Client: How does a small protein grip a surface that mixes strand backbone, greasy side chains and charges? That is the problem at this site on dihydrofolate reductase.

The target is: MNLTIIAAISKNNVIGKYGEIPWYIPEDIKRFKDITFNHPVIMGRKTYESLSEKFKPLPGRKNIVLSNTLNEQSGIYLARNIEQAIGFTDNKDSFIIGGGEIYKKFLPFSNKLEITRVNQNVFGDILFPEINFSEWDLINREDRGFYSFLTYLRKNQQF

The starting minibinder is: MVVIRIYLKELPAERVRVRSDGLTVTLRVEEDGVKIKLASGRRYYAPKDMRVYAVYDKETGEAMVYPEDDYRKKYGDEPPDPFEVEVLEDEQ

Here is the predicted structure of the unmutated complex.
């Protein structure tokens, strides 16, 4: 079972500005949908609440929301801790979709990264957590000019 | 309201504290940009050559940082306040 972080990250490691993404890349929006469709997705409360009404919960995906403050509601699997969230995946390939605190919490448990590297320095107030790339192998790269799609796998036999 | 305008390209050192009338902004220059921290613990990340505005509301005690374009959109051309600059030693 793969637990995959999927994120778009600027050159200076920014993922958000005032609760929004500070760029517009239509191919990445389609890629996100295509990759995550029919898989469980794990997110924090703020990310869930940022979804537009038409896409809340995200269609065609098992929506797992990690929160200690959100009330039970239809359409989501509400987790109070990391173990519950992982349990709700039912051992299926699953995606961590943000925000910054959720990425940080799940990075140690993740074995795959699907990164959109946006080659722009931007202002923002949410950073992606620091990655020790000695633990990761780049297995795929698709360049698109000012952004690239990168796939990493965690190294198994390093320790 | 207290407003500080900071041109990040012109910081006098890699670690700097800027103060004006209850507003404190700590800045750290890094290879790929500048980390900006407010006394509240709020953090911002910006390109090295950006002008940013730190805005402090004395009534609420809240402070925010804006890129120049965002500041002008929200507040117009309100003139910034004078500020003091302290070069910091490492640690923190």
């Amino acid at each position: 079972m793969n637990l995959t972080i999927i994120a778009a990250i600027s050159k200076n490691n920014v993922i958000g500005k005032y609760g929004e993404i500070p760029w517009y890349i239509p191919e990445d929006i389609k890629r996100f949908k295509d990759i995550t469709f029919n898989h469980p997705v794990i997110m924090g409360r703020k990310t869930y609440e940022s979804l537009s009404e038409k896409f809340k919960p995200l269609p065609g995906r098992k929506n797992i929301v990690l929160s200690n403050t959100l009330n039970e509601q239809s359409g989501i699997y509400l987790a109070r801790n990391i173990e519950q969230a992982i349990g709700f995946t039912d051992n299926k390939d699953s995606f961590i979709i943000g925000g910054g605190e959720i990425y940080k919490k799940f990075l140690p448990f993740s074995n795959k990264l699907e990164i959109t590297r946006v080659n722009q320095n931007v202002f923002g107030d949410i950073l992606f957590p620091e990655i020790n790339f000695s633990e990761w192998d780049l297995i795929n790269r698709e360049d698109r000019g000012f952004y690239s799609f990168l796939t990493y796998l965690r190294k198994n036999q390093q320790f | 309201m207290v407003v500080i305008r900071i041109y990040l390209k012109e910081l006098p050192a890699e670690r700097v504290r800027v103060r004006s009338d209850g507003l404190t902004v700590t800045l750290r220059v890094e290879e790929d940009g500048v980390k900006i921290k407010l006394a509240s613990g709020r953090r911002y990340y910006a390109p090295k050559d950006m002008r940013v505005y730190a805005v402090y509301d004395k009534e609420t005690g809240e402070a925010m940082v804006y890129p120049e374009d965002d500041y002008r959109k929200k507040y117009g051309d309100e003139p910034p306040d004078p500020f003091e600059v302290e070069v910091l030693e490492d640690e923190q």

Consultant: It has to bury nonpolar surface while giving polar groups partners to replace water. Every structure and outcome here is computed, so the verdicts reflect predicted interface quality and not measured affinity.

At the start, binder Y45, on a strand, makes a backbone-to-backbone hydrogen bond with target G124. Binder Y44, A46, P47, M50, V65 and P67 gather around target F123, and binder D70 forms a salt bridge with target K17. This design is the reference until another scores above it.

Client: What do K35W and A46L do in the first round?

Consultant: They make a far poorer predicted binder. Both are strand positions: binder K35 has no steady target contact, while A46 lies against target F123. The variant cannot be placed reliably, so its contacts are unknown. Added bulk may obstruct the fit, but neither substitution can be blamed alone.

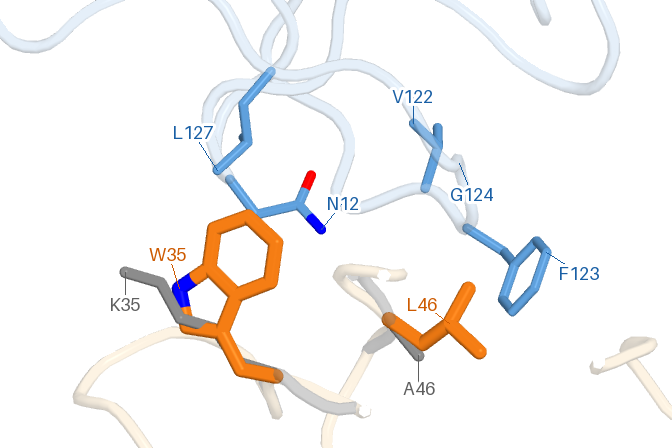
K35W and A46L are laid onto the earlier pose near target F123 and L127, with old side chains gray, new ones orange and target residues blue. Throughout, dashed lines are the polar contacts of just the one model drawn; a bond that most other predictions lack is treated as absent in the text.

Client: And A46R with P67R?

Consultant: Predicted binding is much weaker. Both original strand residues touch target F123, and with the arginines no dependable arrangement emerges. Long, charged chains plausibly suit the space around that ring poorly, though their separate effects are unknown.

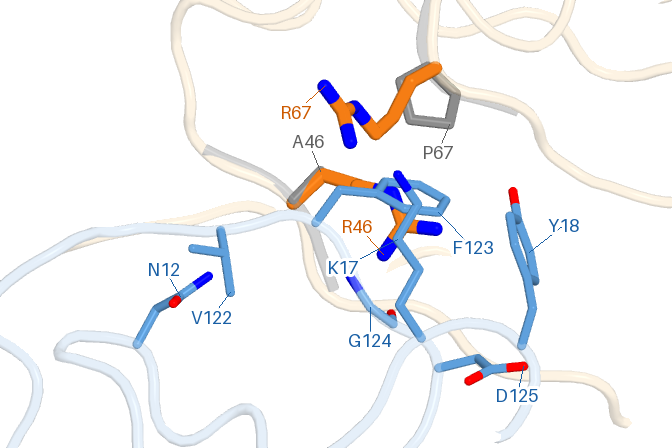
A46R and P67R are overlaid on the earlier pose beside target K17, F123 and D125.

Client: What about P67Q alone?

Consultant: It scores level with the reference. Glutamine keeps proline's contact with target F123 and adds a hydrogen bond to target K17, while binder M64 now meets target Y18. An exposed hydrogen bond may only repay the cost of displacing water. Proline stays.

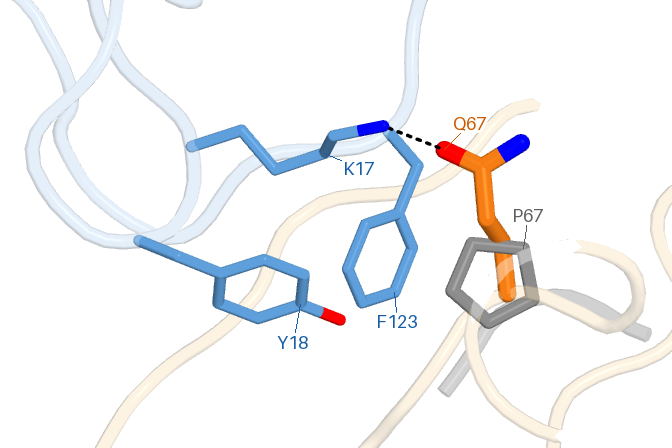
P67Q is shown with target K17, Y18 and F123.

Client: How does Y45W fare?

Consultant: It is predicted to weaken binding. Tryptophan preserves the backbone bond to target G124 and the contact with L127, but loses tyrosine's contact with target D125. The larger ring may fit less comfortably where the strands meet.

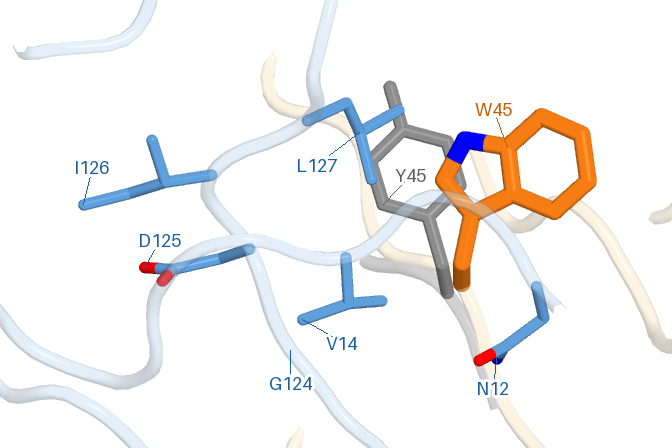
Y45W appears beside target G124, D125 and L127.

Client: What happens with D32Q and Y44K?

Consultant: The modelled interaction gets much weaker. In the reference, binder loop residue D32 touches target N12, and strand residue Y44 lies against target F123 and D125. The variant has no trustworthy placement. Lysine might seem a good partner for D125, but losing the aromatic ring could cost more, and D32Q may also contribute.

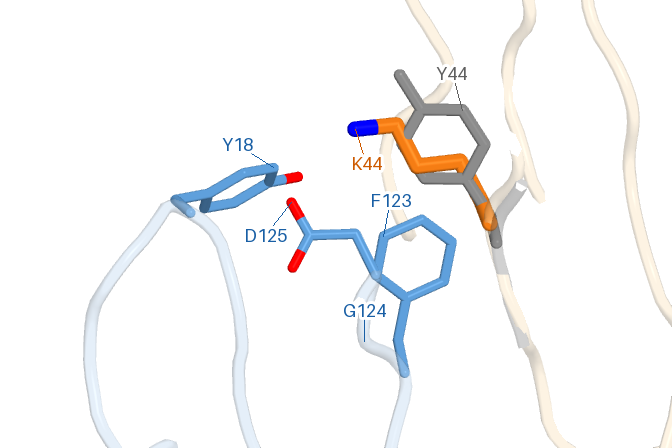
Y44K is drawn with target Y18, F123 and D125.

Client: And Y45A?

Consultant: It scores far above the reference and takes its place. Alanine gives up tyrosine's contacts with target D125 and L127 but keeps the backbone bond to G124. Meanwhile, binder K35 reaches target L127, and binder D32 reaches target K11. My inference is that removing the ring lets the surrounding surfaces settle together. A side chain can touch the target and still be in the way.

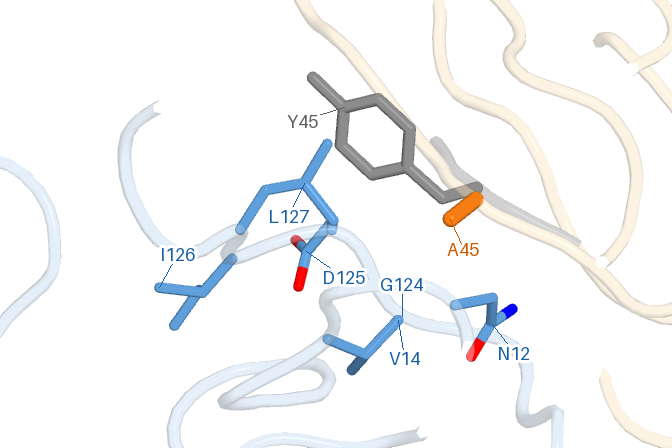
Y45A is shown facing target G124, D125 and L127.

Client: With A45 carried forward, what does P47I do?

Consultant: Predicted binding is far weaker. The binder's loop proline touches target N121, V122 and F123, whereas isoleucine keeps N121 and V122 but loses F123. Both side chains are nonpolar, so proline's ring shape or its restraint on the loop probably matters.

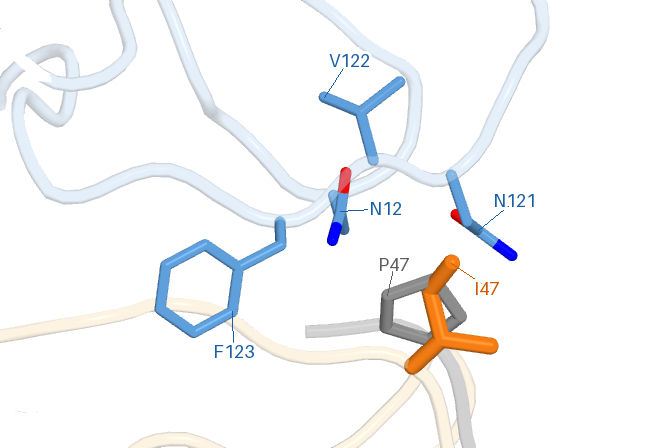
P47I appears alongside target N121, V122 and F123.

Client: How about A46L with P67F?

Consultant: That pair scores far below the reference. Binder A46 now only grazes target N12, V122 and F123, while P67 rests against F123. With the larger residues, the binding geometry is uncertain. Crowding is plausible, since every round enlarging position 46 fares badly, but each includes a second substitution.

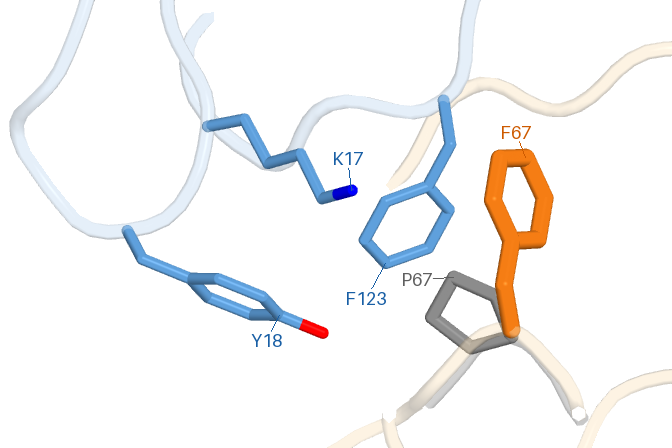
P67F is drawn near target K17, Y18 and F123.

Client: What does A45N give?

Consultant: Predicted binding is essentially unchanged. Asparagine retains the bond to target G124, hydrogen-bonds to the backbone of target N12 and touches L127. Binder K35 trades target L127 for a salt bridge with E130, and binder V52 meets target F123. These gains may be offset by the cost of taking polar groups out of water. Alanine stays.

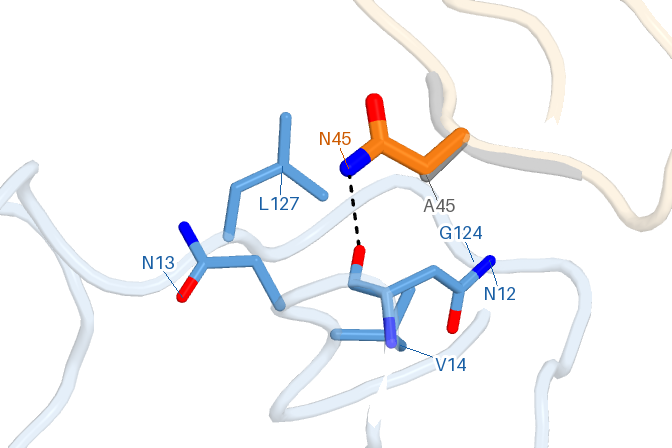
A45N is shown among target N12, G124 and L127.

Client: And A45T?

Consultant: It is a much poorer predicted binder. Alanine's backbone bond to target G124 can no longer be confirmed, because the complex is too uncertain to read. Threonine usually suits strands, but unlike alanine or asparagine it branches right beside the backbone, which may hinder close approach here.

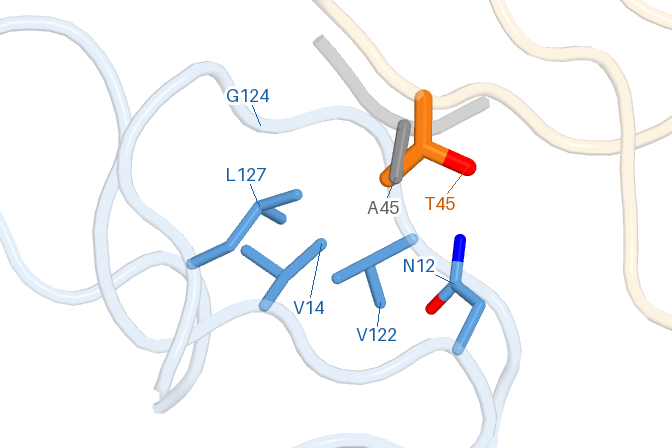
A45T appears with target N12, V14 and G124.

Client: What comes of M50I?

Consultant: The modelled interaction gets weaker. Methionine reaches from a binder loop to target F123, while isoleucine hardly brushes it. Binder V52 gains contact with that ring, apparently without compensating. Methionine's longer, flexible chain seems better able to span the gap.

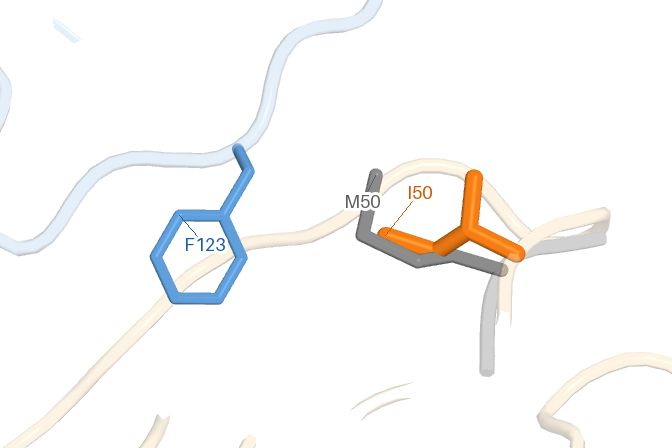
M50I is drawn next to target F123.

Client: What about Y44F with A45Y?

Consultant: Together they score below the reference. Binder F44 keeps tyrosine's contacts with target F123 and D125. Y45 holds the backbone bond and regains target D125 and L127, but binder D32 loses target K11 and binder K35 loses L127. A salt bridge also forms between binder R42 and target D125. Given the earlier Y45A result, the restored ring is the likely burden, and this round does not show that Y44F is harmful.

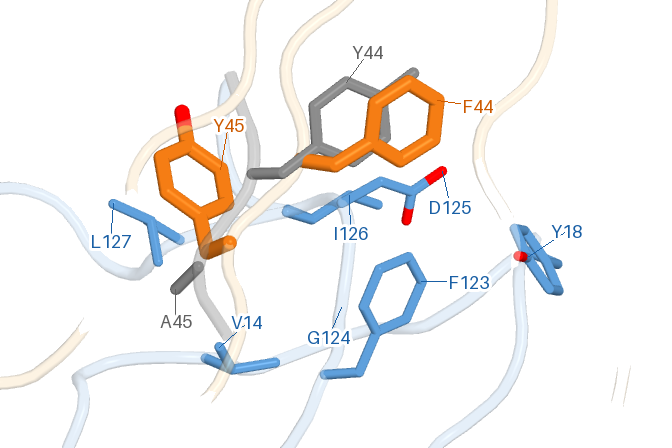
Y44F and A45Y are shown with target F123, D125 and L127.

Client: How does M64E do?

Consultant: It makes no real difference to predicted binding, so the reference stands. Binder M64, on a strand, has no steady target contact. Glutamate puts a negative charge near target D125, but water may screen the repulsion.

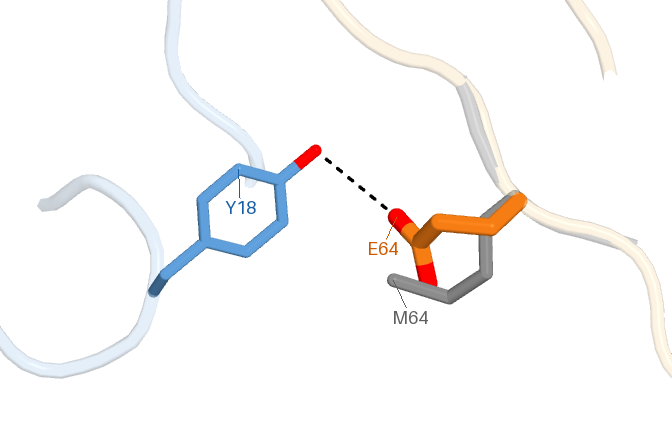
M64E appears with target Y18.

Client: And M50L with P67V?

Consultant: They are predicted to weaken binding. Valine maintains proline's contact with target F123, but leucine only skims the ring that methionine presses against. That echoes M50I and suggests lost reach at position 50, although P67V may share the cost.

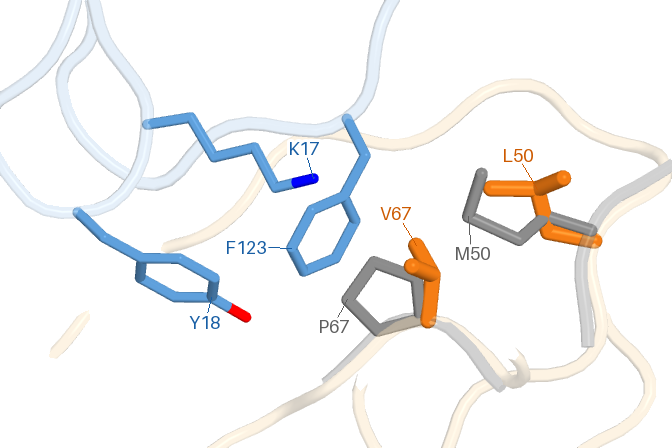
M50L and P67V are drawn with target K17, Y18 and F123.

Client: What does V65W do?

Consultant: It scores far below the reference. Like valine, tryptophan on this binder strand touches target F123 and makes a backbone hydrogen bond to target Y18. Binder R42, V52 and M64 even gain contacts with target D125, F123 and Y18, respectively. The contacts do not explain the drop; strain from fitting the large ring is one possibility.

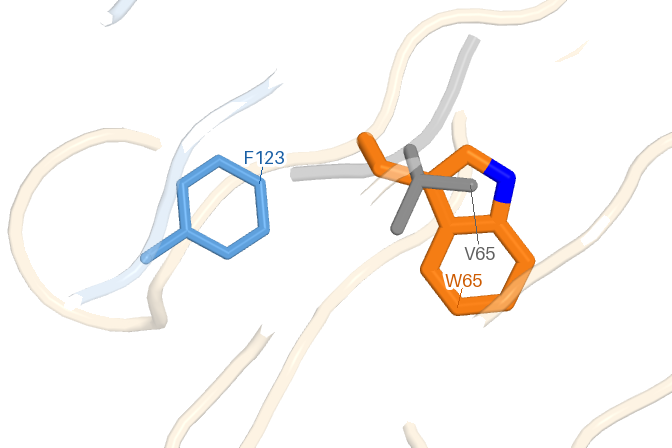
V65W is shown beside target F123.

Client: What about A13G with M64R?

Consultant: Predicted binding is stronger, and this becomes the reference. Neither binder position, 13 in a loop or 64 in a strand, contacts the target steadily before or after. The gain in contact lies elsewhere, with binder D70 settling against target Y18. Arginine might complement target D125 at a distance, or glycine might relax its loop, but the contacts establish neither idea and the credit cannot be divided.

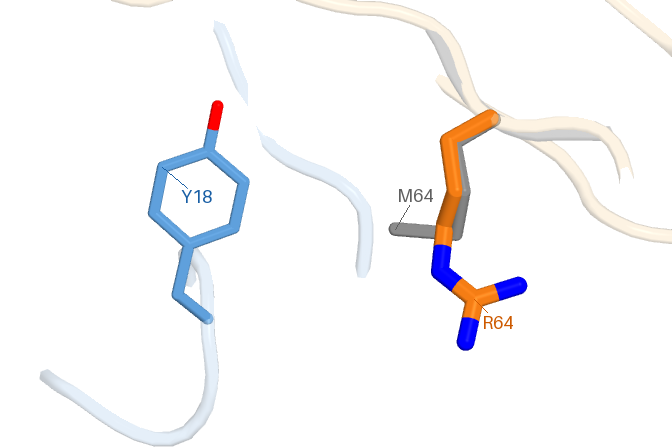
M64R is drawn with target Y18.

Client: Which design comes out best overall?

Consultant: The one carrying A13G, Y45A and M64R, a far better predicted binder than the start, with a confidently modelled interface.

Its sequence is: MVVIRIYLKELPGERVRVRSDGLTVTLRVEEDGVKIKLASGRRYAAPKDMRVYAVYDKETGEARVYPEDDYRKKYGDEPPDPFEVEVLEDEQ

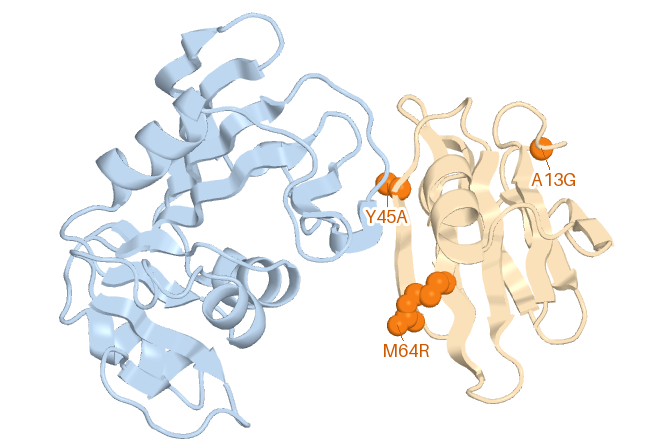
The final complex shows the target in pale blue and the binder in pale orange, with side chains that differ from the start as orange spheres.

Client: So what does this target want from a binder?

Consultant: The predictions favor a backbone hydrogen bond to target G124 beside a snug, mostly nonpolar enclosure for target F123. Binder position 45 supplies that bond and does best with alanine or asparagine, rather than an aromatic ring or branched threonine.

Around F123, the favored binder has an aromatic residue at 44, proline at 47, methionine's reach at 50 and compact valine at 65. Position 67 accepts proline or glutamine, and keeping 46 small is prudent, though that rests on paired substitutions. At the rim, binder D32 and D70 form salt bridges with target K11 and K17, respectively. D70 also hydrogen-bonds to target Y18, and binder K35 lies against target L127. Binder G13 and R64 are favored as a pair.

The predictions argue against bulky rings at 45 and 65, and against swaps that loosen contact with F123. Extra contacts alone are a poor guide to stronger predicted binding here, where the largest gain comes from trimming a side chain.